# Side-chain substitutions in a nanobody against a BlaI/MecI/CopY family regulator

The target is a BlaI/MecI/CopY family transcriptional regulator from Eubacteriales.

Target sequence: MNRRTTEISQCELTVMKCIWDLKAETGEVTCAQVMEKLKEDYGLTYKDTTVYTFLKNLINKGFVSSEKKGITYYTPIRKEEDYRTDLLKQSKKFWFNDSVADFVEAVLKLDTITAEDKKKIKGLIK

Starting nanobody (VHH) sequence, numbered sequentially along the chain: EVQLVESGGGVVQPGGSLRLSCAASGFTDSIRINYWYRQAAGIERELIASITLDGIIYYVDSVKGRFTISRDNSENTMYLQMNSLRAEDTGLYYCAAYAELSPYDDKTYWGQGTLVTVSS

Backbone model:
Amino acid sequence: MNRRTTEISQCELTVMKCIWDLKAETGEVTCAQVMEKLKEDYGLTYKDTTVYTFLKNLINKGFVSSEKKGITYYTPIRKEEDYRTDLLKQSKKFWFNDSVADFVEAVLKLDTITAEDKKKIKGLIK
Amino acid sequence: EVQLVESGGGVVQPGGSLRLSCAASGFTDSIRINYWYRQAAGIERELIASITLDGIIYYVDSVKGRFTISRDNSENTMYLQMNSLRAEDTGLYYCAAYAELSPYDDKTYWGQGTLVTVSS
């Protein structure tokens, strides 16, 4: 097959994150719940037509399916873990020339890491 | 009139193969996404595979490596090649198609299903 990944906008990704979270928390995903989650978690207030457009875009890009059972329900197709892995691979390739060492070095420089983090990171490198 | 017609279902031994087809007719807009769903007795339909117009493919974990979805964009026909079939693959297989009718309207169309039985 030709394409394996489709890029989505930051707004679309934020909506997609709400969908993954709602699926895990309640098992149901509706446009109204996405609107509420966007407000609660991100302080974003969009009209229903705007959220519907994001949902259609996500459907067209293969991230979400929909089914009408009285009202429309949305189901994530793409797993969050898989998307996150692809995003990390793309970042490593684009910014760090596929160097794991350079990527990890950059991450370690972002913030002061806790003693707990240092211990865990040391345990991963064996 | 918009129609999706599945074919290729049947009875097969475990470890066997089947190829399902889904012919679409009556569409005035391009099909954006094709899906295969599976429904075992007493269970809700499960999405098992999808393919977008751009060729982005999804498989549920239980069928990865055994099933292959494909689409002939010029013929509005979708296929599901099912290899290494198992008893738990038994069920009614539906094709579905998502089409955009306008910038603000869309619809998912469903076929009637084709039965796949995997038994000794």

All structures and binding effects here are computed predictions, not experimental measurements.

## D54L

The first candidate replaces D54, a binder CDR2 residue with no lasting target contact, with leucine. Predicted binding is reduced, so the starting design remains the template, the best design so far and the basis for the next candidate.

The model cannot place this variant reliably. Lost contacts do not explain the result, but the loop may prefer a polar residue here.

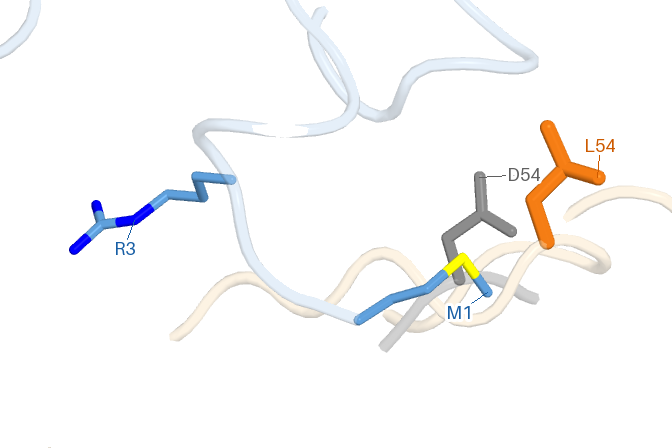
D54L near target M1 and R3, with the old side chain in gray, the new one in orange and target residues in blue. The close-ups each come from a single predicted structure, whose polar contacts are dashed; some don't hold up in repeat predictions, and the text doesn't count them.

## I33F+Y104V

In the binder's CDR1, I33 rests against target I59 and N60, while Y104 in CDR3 only grazes target Y52 and K56. The predicted effect of substituting both is negative, and the template stays.

No dependable binding pose emerges. Phenylalanine may be too bulky to sit against the target helix, although its effect cannot be separated from that of Y104V.

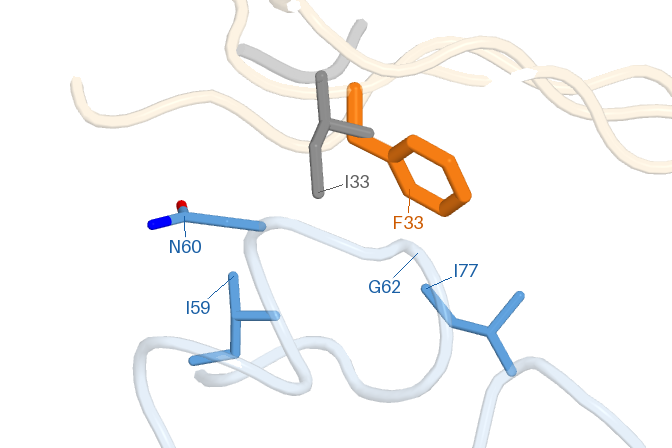
I33F with target I59, N60, G62 and I77.

## Y98L+D106E

Both substitutions lie in CDR3, where Y98 packs against target I59, and D106 hydrogen-bonds to target Y52 and leans on K56. By the model, this candidate is less likely to bind, and it is set aside.

Its position on the target is uncertain. Leucine lacks tyrosine's broad ring, and glutamate holds its charge farther out than aspartate, so either could disturb the fit.

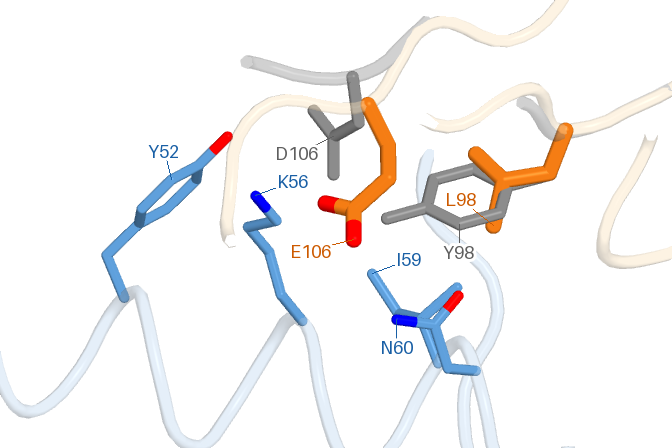
Y98L+D106E laid onto the template's pose, with target Y52, K56, I59 and N60.

## S50T+Y104M

Binder S50 in CDR2 makes only glancing contact with target I77, as binder Y104 does with target Y52 and K56. Predicted binding is improved, and this candidate becomes the template.

T50 packs against target I77, while M104 has no persistent partner. Elsewhere, binder T108 gains a hydrogen bond to the backbone of target S66, and the backbone of binder P103 loses one to target K56. Threonine's extra methyl group may suit the nonpolar I77, or CDR3 may settle more favorably, but neither substitution can be credited alone.

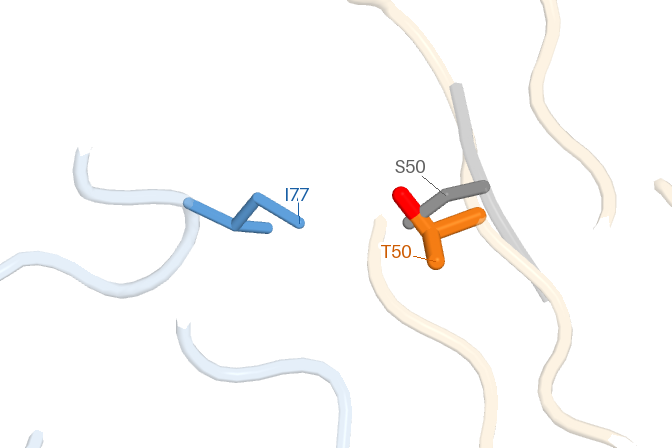
S50T beside target I77.

## D54A

Alanine now takes the place of binder D54, which still has no stable contact with the target. The predicted effect is strongly negative, and the template keeps its aspartate.

The model finds no convincing arrangement for the complex. Aspartate followed by glycine, as here, often supports a tight turn, so alanine might act indirectly by changing the shape of CDR2.

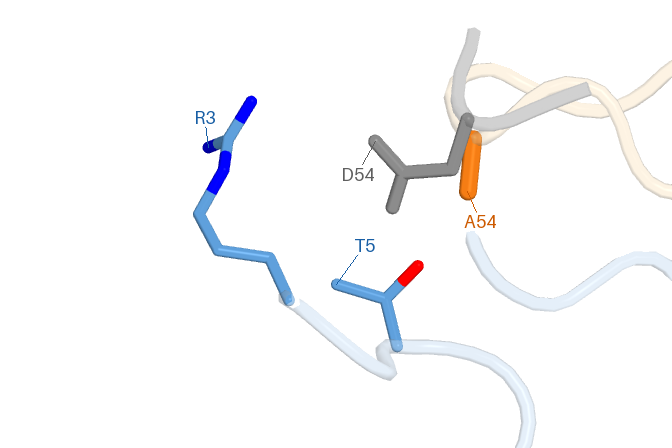
D54A laid onto the template's pose, with target R3 and T5.

## Y58K

Y58 in the binder's CDR2 lies against target I77 and R78 and hydrogen-bonds to the I77 backbone. With lysine there, the nanobody is much less likely to bind, by the model, and the substitution is dropped.

New contacts cannot be assigned with confidence. A flexible lysine probably cannot replace the ring's flat packing surface, and it would bring positive charge near target R78 and K79.

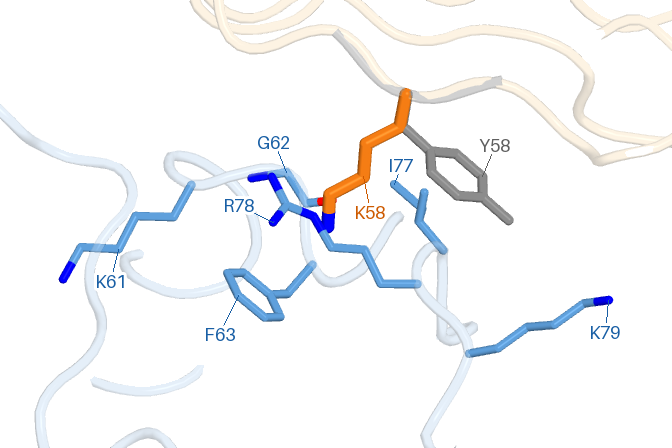
Y58K laid onto the template's pose, with target K61, G62, F63, I77, R78 and K79.

## K107D

This substitution reverses the charge of K107, a CDR3 residue without a regular partner on the target. The predicted effect is positive, and K107D joins S50T+Y104M in the template.

D107 packs against target K68 and hydrogen-bonds to its backbone. Besides adding these contacts, an acidic side chain is plausibly a better neighbor for the target's lysine than another lysine is.

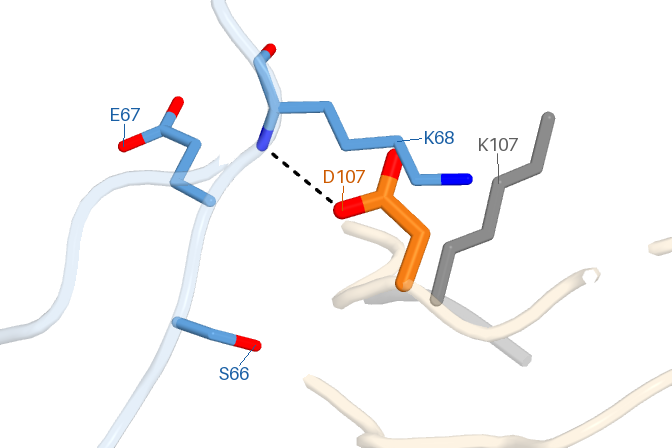
K107D alongside target S66, E67 and K68.

## R32N

Binder R32 in CDR1 just brushes target N60. With asparagine in its place, predicted binding is essentially unchanged, so the template retains arginine.

N32 hydrogen-bonds to target N60, and binder W110 gains packing against target E67, but binder T50 loses its packing against target I77. The gains and the loss may offset one another. A new hydrogen bond can also be worth little when it merely replaces bonds to water.

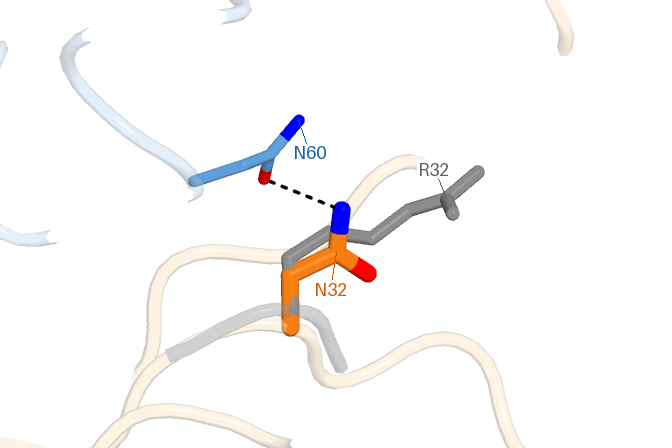
R32N next to target N60.

## I33V

Binder I33, which sits against target I59 and N60, is shortened by one carbon to valine. By the model, the candidate is more likely to bind, and it becomes the template.

V33 keeps both contacts. Binder T52 now packs against target K61, while binder T50 gives up its packing against target I77. The smaller branched side chain may let the nanobody seat more comfortably along the target helix.

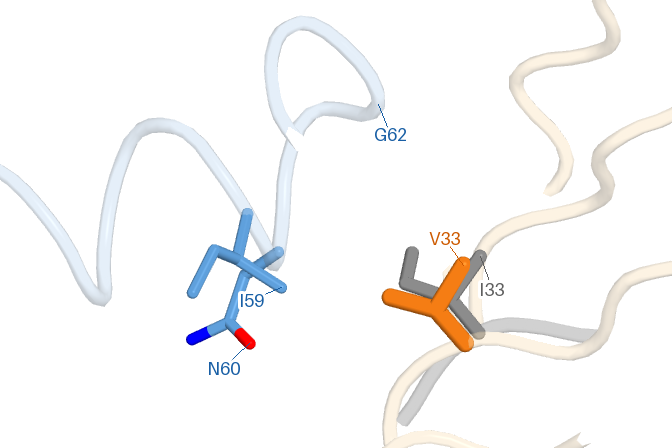
I33V with target I59, N60 and G62.

## Y98D+T108A

Within CDR3, Y98 rests on target I59, and T108 hydrogen-bonds to the backbone of target S66. Substituting both greatly reduces predicted binding, and neither change is carried forward.

The model settles on no reliable pose. Aspartate would put a charge against the nonpolar I59, and alanine has no hydroxyl for hydrogen bonding. Either or both could be responsible.

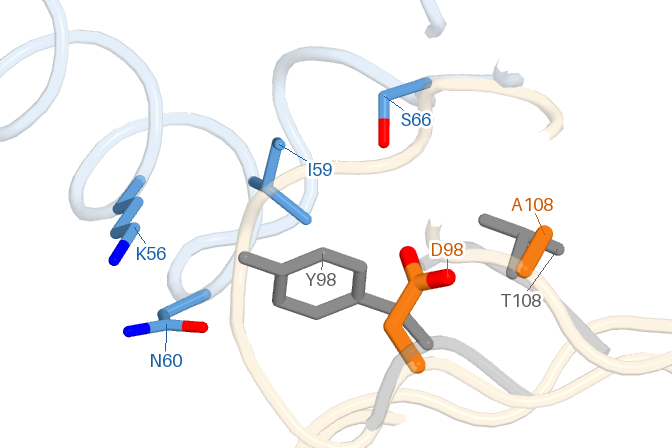
Y98D+T108A laid onto the template's pose, with target K56, I59, N60 and S66.

## D106Y

In the current template, binder D106 makes a backbone hydrogen bond to target K68. Tyrosine at this position has a strongly negative predicted effect, and the template stands.

The nanobody adopts a different pose, with Y106 against target D86 and Q90. The large ring may fit poorly in the original arrangement, or the loop may need its negative charge near the target's lysines. New contacts need not mean progress when the whole binder has moved.

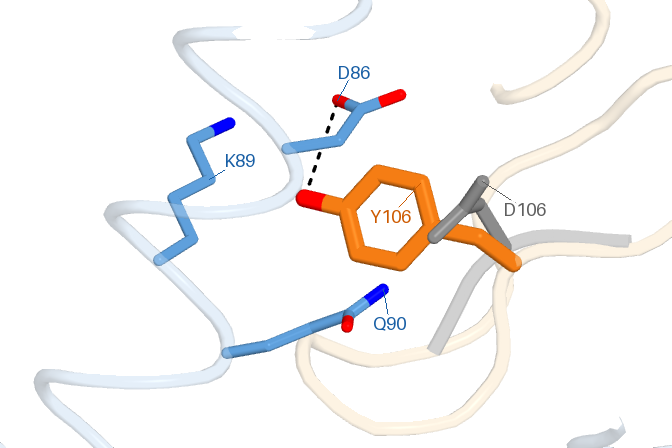
D106Y with target D86, K89 and Q90, the template binder laid onto the candidate's pose.

## P103Q

P103 in CDR3, in marginal contact with target K56, becomes glutamine. The predicted effect is about neutral, and proline stays in the template.

Q103 likewise only skims target K56. This position seems to contribute little to the interface, and the loop apparently does not depend on proline's rigidity.

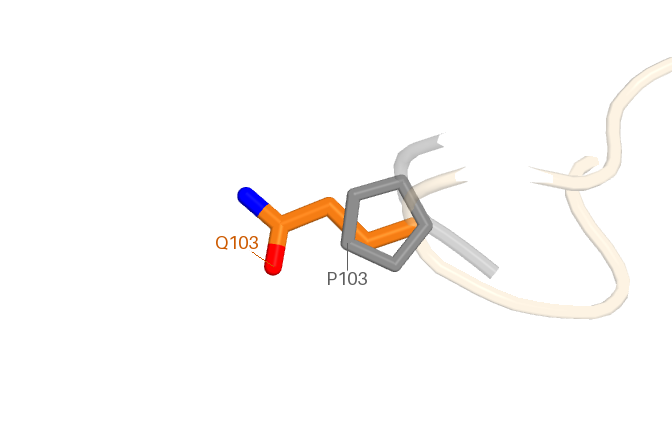
P103Q, with no target residue close enough to be drawn.

## R32Y+D107S

Binder R32 lightly touches target N60, and binder D107 packs against target K68. Predicted binding is reduced when both are substituted, so the pair is not kept.

Y32 packs against target N60 and binder M104 against target Y52. However, S107 scarcely reaches target K68, and binder Y58 loses its packing against target R78. Removing the acidic residue beside K68 is a plausible cause, though R32Y may also contribute.

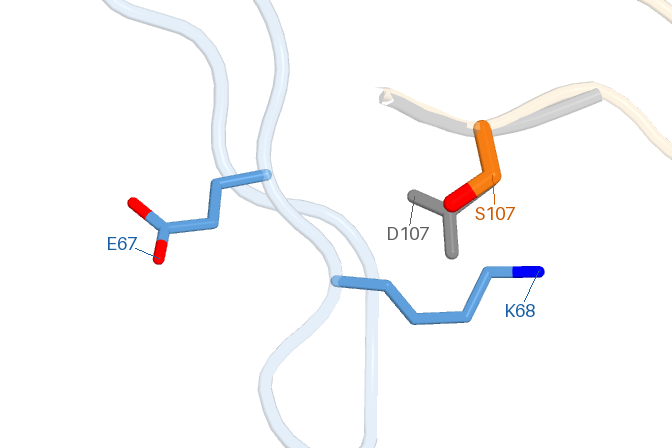
D107S with target E67 and K68.

## D54N

Binder D54, without any sustained target contact, is exchanged for its neutral counterpart, asparagine. The candidate is about as likely to bind as the template, by the model, and does not replace it.

N54 also has no steady partner, while binder R32 gains packing against target N60. Since leucine and alanine both fare worse than aspartate, the position probably needs a small polar side chain suited to a turn, with the charge itself dispensable.

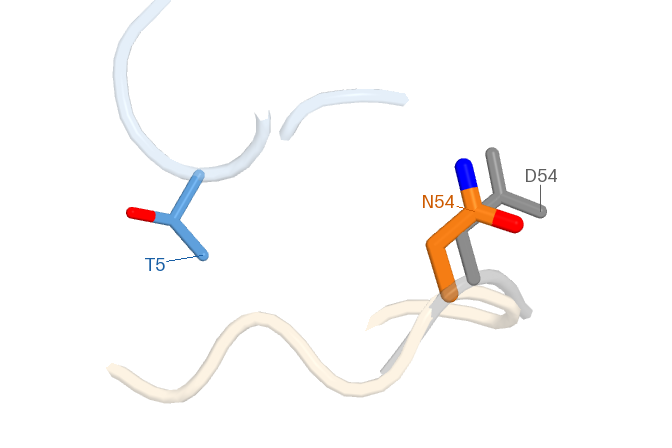
D54N near target T5.

## V33I+Y98F

Binder V33 contacts target I59 and N60, and binder Y98 also lies against I59. Restoring isoleucine while removing the tyrosine hydroxyl has a negative predicted effect, and the template is retained.

F98 still packs against target I59, but I33 only grazes target I59 and G62. Binder T50 regains its packing against target I77. The result agrees with the earlier preference for valine, although a cost from the missing hydroxyl cannot be excluded.

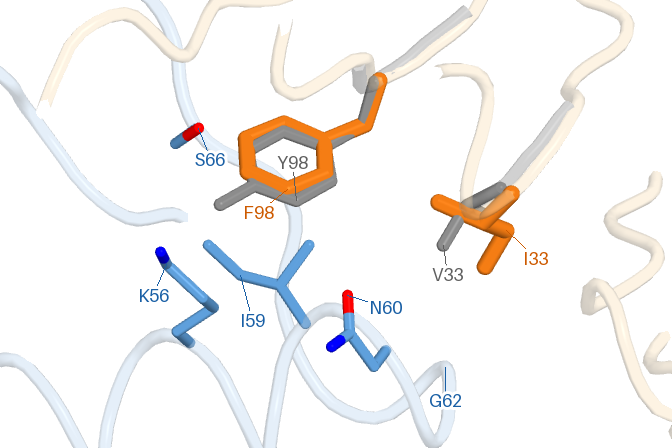
V33I+Y98F with target K56, I59, N60, G62 and S66.

## I33V+S50T+Y104M+K107D

The best design overall carries these four substitutions. Its predicted binding is greatly improved over the start, and its interface is modelled with confidence.

Final sequence: EVQLVESGGGVVQPGGSLRLSCAASGFTDSIRVNYWYRQAAGIERELIATITLDGIIYYVDSVKGRFTISRDNSENTMYLQMNSLRAEDTGLYYCAAYAELSPMDDDTYWGQGTLVTVSS

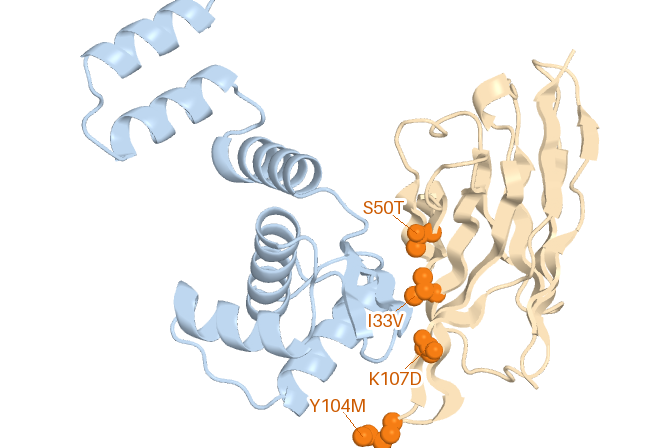
The final complex, with the target in pale blue, the binder in pale orange and the side chains of I33V+S50T+Y104M+K107D as orange spheres.

## What this target wants from a binder

Along the target helix, the predictions favor a compact valine at binder position 33 against I59 and N60, with tyrosine at binder 98 also covering I59. Binder T52 packs against target K61, and binder E100 forms a salt bridge with target K56.

At the target loop, they favor tyrosine at binder 58 against I77 and R78. The nanobody framework adds L47 against target I77 and a salt bridge from D61 to target K79. Binder T50 and M104 are supported only as a pair, and neither makes a steady contact in the final complex.

Along the target strand, the predictions favor aspartates at binder 106 and 107 beside K68. Binder T108 hydrogen-bonds to the backbone of target S66, and binder Y35 rests on target S65.

Binder position 54 appears to need aspartate or asparagine despite having no steady target contact, while 32 tolerates asparagine and 103 tolerates glutamine. The predictions argue against lysine at binder 58 or 107 on this positively charged site, leucine or alanine at 54, and tyrosine at 106. Phenylalanine at 33 and nonaromatic residues at 98 also look unfavorable, though that evidence comes only from paired substitutions.